Antibody mutations against an Actinomycetota response regulator

A tyrosine on a loop of the target lies at the heart of this site, where both chains of the starting antibody meet it. Nearby are an isoleucine, a histidine and a phenylalanine facing the heavy chain, and a charged patch of arginines and aspartate facing the light chain. The target is a response regulator transcription factor from Actinomycetota, possibly just one domain of it, and the binder is an antibody Fv.

Target sequence: MATARDDQVEVIRLGRLEVRPREFVAAVDGRALQRTVREFQLLTALARRRDRIVTRQELYTAVWQRPFRSHERSVDVYVKRLRRKLKEALPGSELIHTHYGFGYRLSPSVSQLFHTAATDR

Starting design: VH: QVQLVQSGAEVKKPGSSVKVSCKASGGSFSNALVSWVRQAPGQGLEWMGGIYPKYGMANYAQKFQGRVTITADESSAYMELSSLRSEDTAVYYCATDDFYGEDIGLQYWGQGTLVTVSS VL: DIQMTQSPSTLSASVGDRVTITCRASQNVNDYFAWYQQKPGKAPNLLIYKASTLQTGVPSRFSGSGSGTEFTLTISSLQPDDLATYYCQQLYDKFTFGQGTKVEVK

Co-folded model of the target and the binder:
């Protein structure tokens, strides 16, 4: 039986951002990102589900481990805090993307260079 | 210079279904949200539902849940409304945010498709 | 679904007047909020997104403010070209529109 590599160090890289969930580390260019435990848990949940839309319900359940209610706004609050900290560490990069009516996606900002060059948009 | 081009006007009988299409003239929808919005004569705007074609995720207004189905491929989106009633007579619009999936409202609108439901 | 209530339903003002339209959400929608202008026989045009950001090409006499549950569209000096129906929309969940405000000139 093949040895599962997920018993080793898990490393998730999105450009200059690195997340090591099992080591409780989030870093930009090797420098630890300053964040609370809850902010780290949210970032980890997004990083493990990178490049797809993660609903507010899925994020809330994964991070708060409680049933989601329609008036719940904790995910939005913590995404805003994470965005601010990521913006401070990575000026000009947008890693957390909002999807109206659904939730959020963590992806490298592929459009950073192309967005400024796409004059027809 | 994005244009959204919709299928033509339709006349339908009560109880039937209608499928309206919406095509992006500039290519794919990319990360855009495609919404369907209707407006009955003399009435306001009513959001029916929307889809992120790239991610295959759709959501529907409660009023239309069970009667509307919204689907898409890379460059076209479709809205099908079943069990038509005379109250469904309206102009049906498709509309998108910017094609990069950024935080903006419905920036691009199709020309509208008149659906008339009469016996 | 989140209800959006616009006020007033109809507004009559003179050219040059300051016009204010308000929109109230039944739940917190953050700044996921837009204003549209619609002239008869035409599709709506986006005026303002993220509650306060003016869409490219929209005259600077238009402005938006608010967050959470209360939002305001202001036309600082009404022009004849501004005769239209204005709609608010939340984009937090299931993208509900307000019922509209028809702006007429006296």
């Amino acid at each position: 039986m093949a040895t599962a590599r997920d018993d080793q160090v898990e490393v998730i890289r999105l450009g200059r951002l690195e997340v090591r969930p099992r080591e409780f580390v989030a870093a930009v260019d090797g420098r630890a990102l300053q964040r609370t435990v809850r902010e780290f848990q949210l970032l980890t949940a997004l990083a493990r589900r990178r490049d797809r839309i993660v609903t507010r319900q899925e994020l809330y359940t994964a991070v708060w481990q409680r049933p989601f209610r329609s008036h719940e706004r904790s995910v939005d609050v913590y995404v805003k805090r994470l965005r601010r900290k990521l913006k401070e560490a990575l000026p000009g990069s947008e890693l957390i993307h909002t999807h109206y009516g659904f939730g959020y996606r963590l992806s490298p900002s592929v459009s950073q260079l192309f967005h400024t060059a796409a004059t027809d948009r | 210079q994005v244009q959204l081009v919709q299928s033509g006007a339709e006349v339908k009988k009560p109880g039937s279904s209608v499928k309206v299409s919406c095509k992006a003239s500039g290519g794919s929808f990319s990360n855009a949200l495609v919404s369907w919005v209707r407006q009955a004569p003399g009435q306001g705007l009513e959001w029916m539902g929307g889809i992120y074609p790239k991610y295959g995720m759709a959501n529907y207004a409660q009023k239309f849940q069970g009667r509307v189905t919204i689907t898409a491929d890379e460059s076209s989106a479709y809205m099908e409304l079943s069990s038509l009633r005379s109250e469904d007579t309206a102009v049906y619009y498709c509309a998108t945010d910017d094609f990069y999936g950024e935080d903006i409202g419905l920036q691009y609108w199709g020309q509208g498709t008149l659906v008339t439901v009469s016996s | 679904d989140i209800q959006m209530t616009q006020s007033p339903s109809t507004l009559s003002a003179s050219v040059g007047d300051r016009v204010t339209i308000t929109c109230r959400a039944s739940q917190n929608v953050n700044d996921y909020f837009a204003w549209y202008q619609q002239k008869p026989g035409k599709a709506p045009n986006l005026l303002i997104y993220k509650a306060s950001t003016l869409q490219t090409g929209v005259p600077s006499r238009f402005s938006g403010s608010g967050s959470g549950t209360e939002f305001t569209l202001t036309i600082s000096s009404l022009q004849p070209d501004d005769l239209a129906t204005y709609y608010c929309q939340q984009l937090y969940d299931k993208f509900t529109f307000g019922q509209g405000t028809k702006v007429e000139v006296k």

Every structure and outcome here is a computer prediction, not a laboratory measurement. Numbering is sequential along each chain rather than by an antibody scheme, and the central tyrosine is target Y100. Each variant is made from, and compared with, the parent: the best design so far.

Q: Heavy-chain N59 rests against target F102, and light-chain N30 only grazes target D76. Would a variant with N59→F and N30→R bind more weakly than the parent, or more strongly?

A: Far more weakly, the prediction says. The antibody cannot be placed with confidence, so there are no new contacts to read. Both replacements are larger and might crowd the interface, but neither can be singled out.

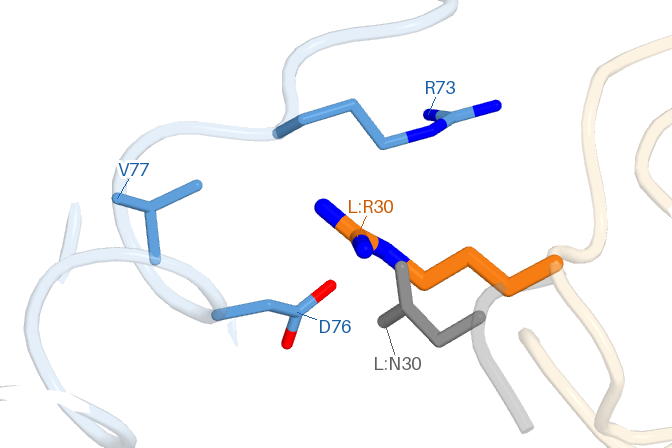
Light-chain N30→R, with the old side chain in gray, the new one in orange, and target R73, D76 and V77 in blue. These views use one predicted model apiece and draw its polar contacts as dashes; the text counts only contacts that most of the models share.

Q: Heavy-chain Y52, in CDR-H2, lies against target I53, H99 and F102 and hydrogen-bonds to the backbone of target Y100. What does Y52→V do to affinity?

A: It sharply reduces predicted affinity, and no reliable binding arrangement emerges. Valine is hydrophobic but short and has no hydroxyl, so it probably cannot fill the ring's space or make up for the hydrogen bond.

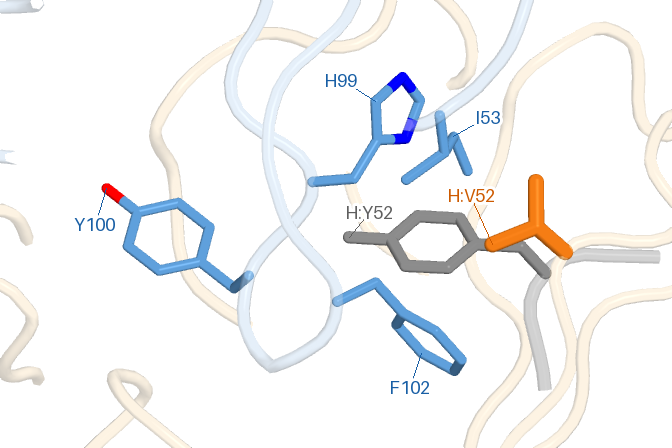
Heavy-chain Y52→V with target I53, H99, Y100 and F102.

Q: Heavy-chain A58 brushes target F102. Light-chain Y92, in CDR-L3, nestles against target R56, R73 and D76, with hydrogen bonds to R56 and D76 and a backbone bond to target G101. Is combining A58→P and Y92→S harmful or helpful?

A: Very harmful, apparently, and the modelled complex is too uncertain to interpret. Serine may be too short to span the charged patch, and proline may strain the CDR-H2 backbone. Either could be responsible.

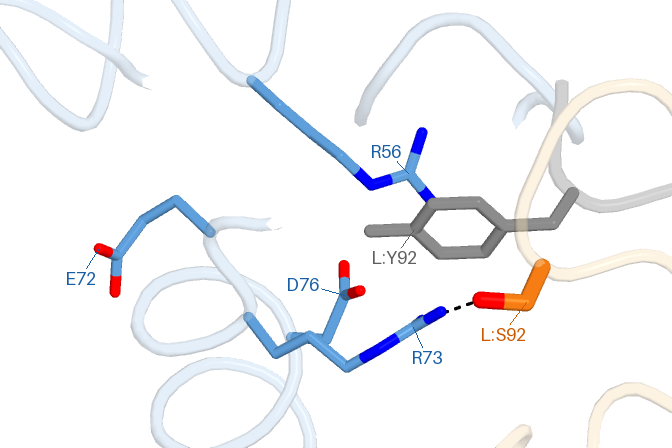
Light-chain Y92→S with target R56, E72, R73 and D76.

Q: Heavy-chain F99, in CDR-H3, has no lasting contact with the target. Which way, if any, does F99→G move binding?

A: Predicted binding stays about level, and the parent stands. Glycine makes no regular contact either, which suggests that this ring contributes little to the interface.

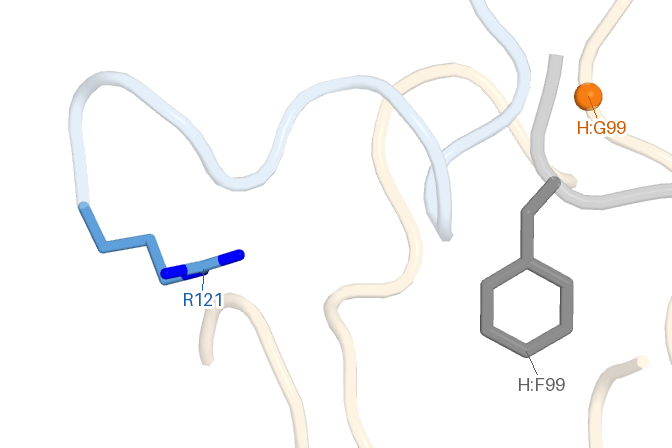
Heavy-chain F99→G with target R121.

Q: Light-chain L91, in CDR-L3, leans on target Y100. Would the L91→N variant bind more weakly than the parent, or more strongly?

A: Probably neither; they are predicted to be roughly equal, and the mutation is not kept. Asparagine still meets target Y100. The backbones of light-chain N91 and K94 now bond to target G101 in place of light-chain Y92, while light-chain F95 leaves target Y100 and heavy-chain L33 reaches target F102. These gains and losses may cancel.

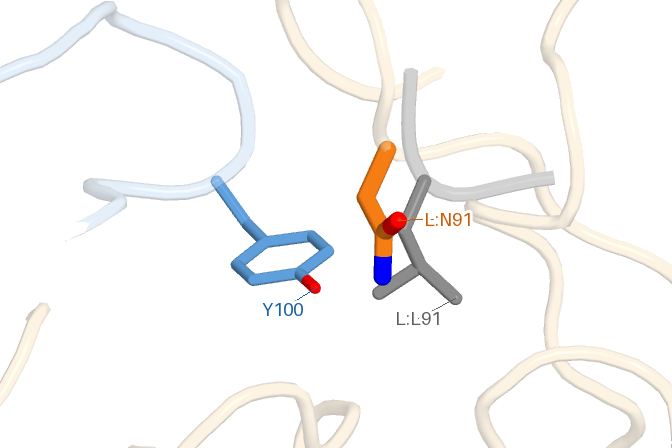
Light-chain L91→N with target Y100.

Q: Heavy-chain Y52 touches target I53, H99 and F102 and bonds to the target Y100 backbone. Heavy-chain Y100, in CDR-H3, lies against target H115 and R121. What do heavy-chain Y52→W and Y100→W together do to affinity?

A: They reduce it, as computed, and the antibody shifts. Heavy-chain W52 keeps the packing but loses the hydrogen bond, while heavy-chain W100 finds no stable partner. Light-chain contacts with target R73 and G101 also rearrange. The missing hydroxyl at heavy-chain 52 is a plausible cause, consistent with the valine result, but the second mutation may matter too.

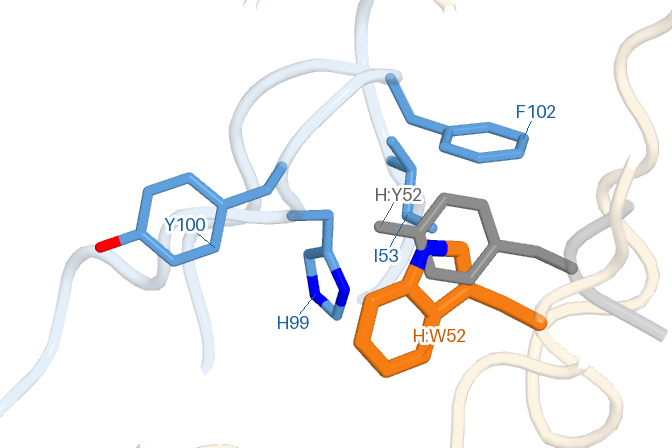
Heavy-chain Y52→W with target I53, H99, Y100 and F102.

Q: Light-chain D93, in CDR-L3, makes only glancing contact with target G101. Is D93→L harmful or helpful?

A: Harmful, going by the prediction. Leucine touches that glycine just as lightly, so the contacts do not explain the result. The aspartate might support the loop's shape or complement the target's arginines at a distance.

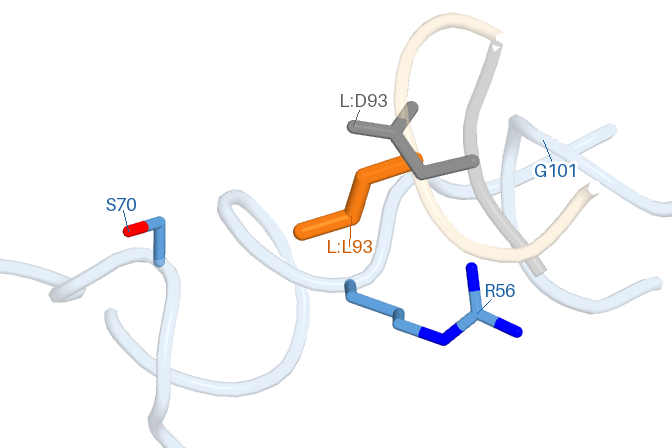
Light-chain D93→L with target R56, S70 and G101.

Q: Heavy-chain Y55, in CDR-H2, presses against target I53, H99 and R105 and hydrogen-bonds to that arginine. For the Y55→S variant, what is the direction of any change in binding?

A: Downward: modelled binding deteriorates. Serine scarcely reaches target I53, the antibody shifts, and light-chain Q27 loses its hydrogen bond to target R73. A hydroxyl alone seems insufficient without the ring that provides reach and packing surface.

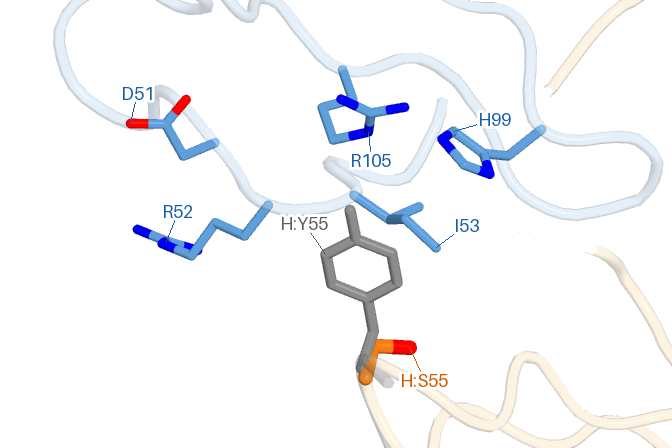
Heavy-chain Y55→S with target D51, R52, I53, H99 and R105.

Q: Light-chain Y32, in CDR-L1, sits against target T98 and Y100 and hydrogen-bonds to target Y104. Would the Y32→F variant bind more weakly than the parent, or more strongly?

A: More strongly, according to the prediction, and it becomes the parent. Phenylalanine keeps the packing without the hydrogen bond, and heavy-chain D103 now settles against target T98. Burying a hydroxyl means stripping water from it, and perhaps this one's bond does not repay that cost.

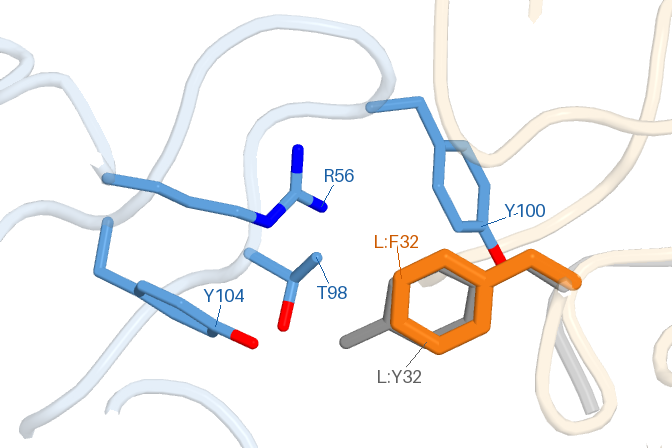
Light-chain Y32→F with target R56, T98, Y100 and Y104.

Q: Heavy-chain L33, in CDR-H1, has no consistent target contact, while light-chain N28, in CDR-L1, bonds through its backbone to target R73. What do L33→A and N28→D do to affinity?

A: They greatly reduce expected affinity. Heavy-chain A33 skims target F102, and light-chain D28 keeps the backbone bond. Heavy-chain Y52 switches its hydrogen bond from the target Y100 backbone to target H99, heavy-chain D103 loses its packing with target T98, and the bond to target G101 passes from light-chain Y92 to L91. The leucine may brace neighbouring loops, but its effect cannot be separated from that of the added charge.

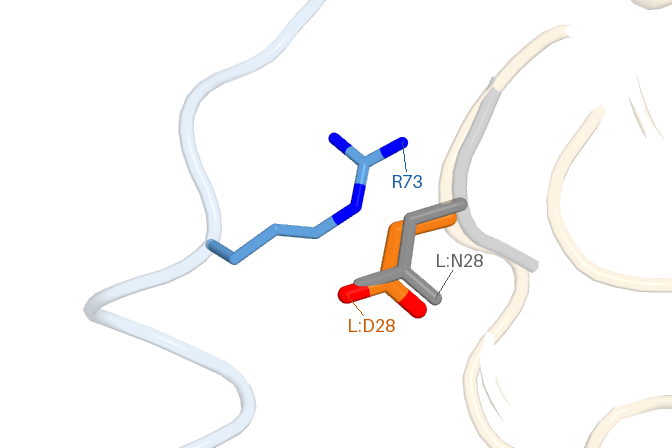
Light-chain N28→D with target R73.

Q: Light-chain F32 rests on target T98 and Y100. Light-chain Y92 packs and hydrogen-bonds among target R56, R73 and D76, with a backbone bond to target G101. Is pairing F32→L with Y92→M harmful or helpful?

A: Very harmful, the prediction suggests, with no trustworthy placement of the antibody. Both mutations remove flat rings, and methionine also lacks tyrosine's hydroxyl. This echoes the earlier replacement of light-chain Y92, though neither variant changes it alone.

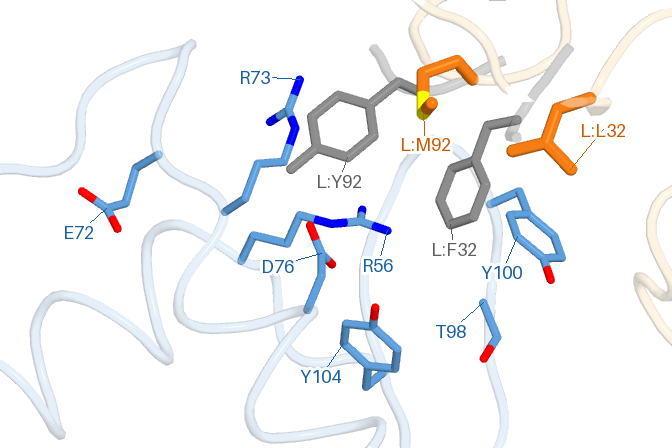
Light-chain Y92→M and F32→L with target R56, R73, D76, T98 and Y100 among the residues drawn.

Q: In the current parent, heavy-chain Y100 has no persistent target contact, while heavy-chain D103 packs and hydrogen-bonds with target T98 and Y100. Which way, if any, do heavy-chain Y100→N and D103→T move binding?

A: Upward: predicted binding improves, and both mutations join the parent. Neither new residue holds a steady contact. Instead, heavy-chain I104 packs against target Y100 as light-chain L91 lets go, heavy-chain L33 meets target F102, and light-chain Q27 meets target S70. Less bulk and charge in CDR-H3 may let the antibody seat better, but the contacts give no clear explanation and neither mutation can take sole credit.

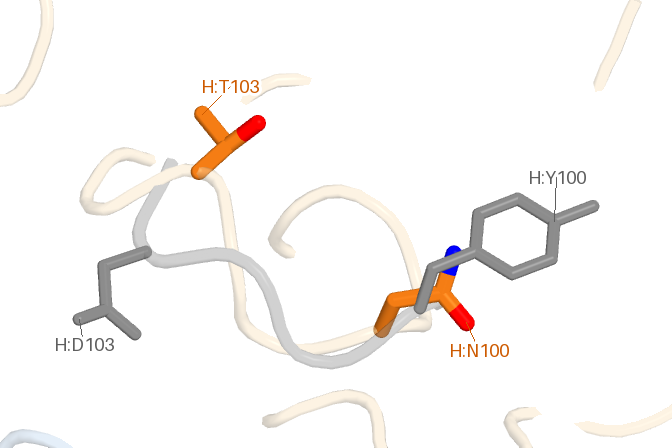
Heavy-chain D103→T and Y100→N, with the old binder laid onto the new pose and no target residue close enough to draw.

Q: Heavy-chain M57, in CDR-H2, spans target I53 and F102. Would the M57→A variant bind more weakly than the parent, or more strongly?

A: More weakly, as modelled. Alanine still touches target I53 but no longer reaches F102. Light-chain Y92 gains a hydrogen bond to target R73 and cedes its bond with target G101 to light-chain K94. Methionine's long, flexible side chain probably covers the hydrophobic patch better than a methyl group can.

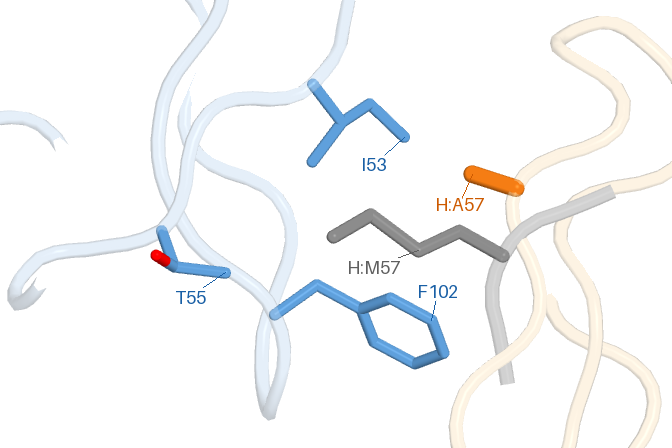
Heavy-chain M57→A with target I53, T55 and F102.

Q: Heavy-chain I104, in CDR-H3, lies against target Y100. What does I104→G do to affinity?

A: It raises predicted affinity, and the mutation is carried forward. Glycine hardly touches target Y100, but light-chain L91 returns to it. Light-chain F32 gains packing with target T98 and heavy-chain Y55 with target R52, while heavy-chain L33 leaves target F102 and light-chain Q27 leaves target S70. Removing a branched side chain may give the other loops room to settle.

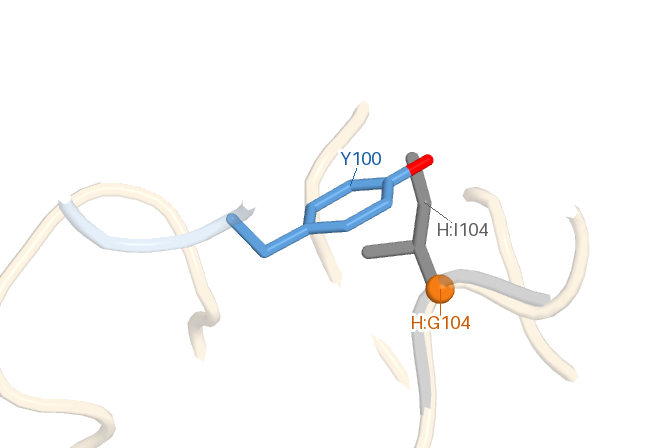
Heavy-chain I104→G with target Y100, the old binder laid onto the new pose.

The best design overall carries light-chain Y32→F and heavy-chain Y100→N, D103→T and I104→G. It is predicted to bind far better than the starting design, with a confidently modelled interface.

Final design: VH: QVQLVQSGAEVKKPGSSVKVSCKASGGSFSNALVSWVRQAPGQGLEWMGGIYPKYGMANYAQKFQGRVTITADESSAYMELSSLRSEDTAVYYCATDDFNGETGGLQYWGQGTLVTVSS VL: DIQMTQSPSTLSASVGDRVTITCRASQNVNDFFAWYQQKPGKAPNLLIYKASTLQTGVPSRFSGSGSGTEFTLTISSLQPDDLATYYCQQLYDKFTFGQGTKVEVK

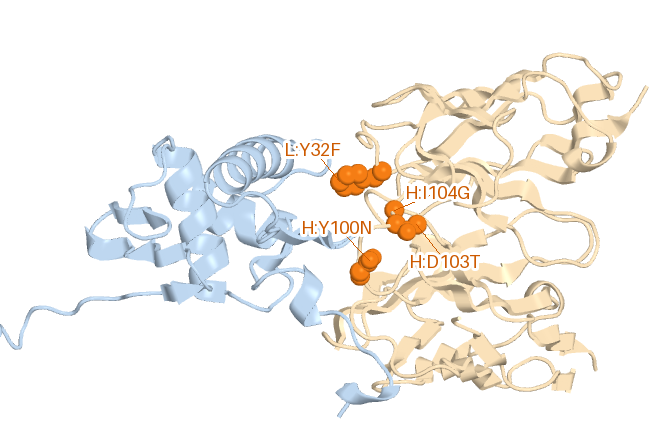
The whole final complex, with the target in pale blue, the binder in pale orange and side chains that differ from the start as orange spheres.

The predictions favor an interface carried by CDR-H2 and the light chain. The target patch of I53, H99 and F102 suits heavy-chain tyrosines at 52 and 55, which offer both packing and hydrogen bonds, and a long hydrophobic side chain at heavy-chain 57. Target T98 and Y100 prefer phenylalanine to tyrosine at light-chain 32, with light-chain F95 alongside and either leucine or asparagine tolerated at light-chain 91. The charged patch of target R56, R73 and D76 appears to want light-chain Y92, although that evidence comes from paired mutations. Light-chain Q27 and N28 add hydrogen bonds there.

They also favor smaller or uncharged residues at heavy-chain 100, 103 and 104, even at the cost of direct contacts. They argue against shortening the CDR-H2 side chains that carry the interface, making light-chain D93 a leucine, or combining heavy-chain L33→A with light-chain N28→D or heavy-chain N59→F with light-chain N30→R.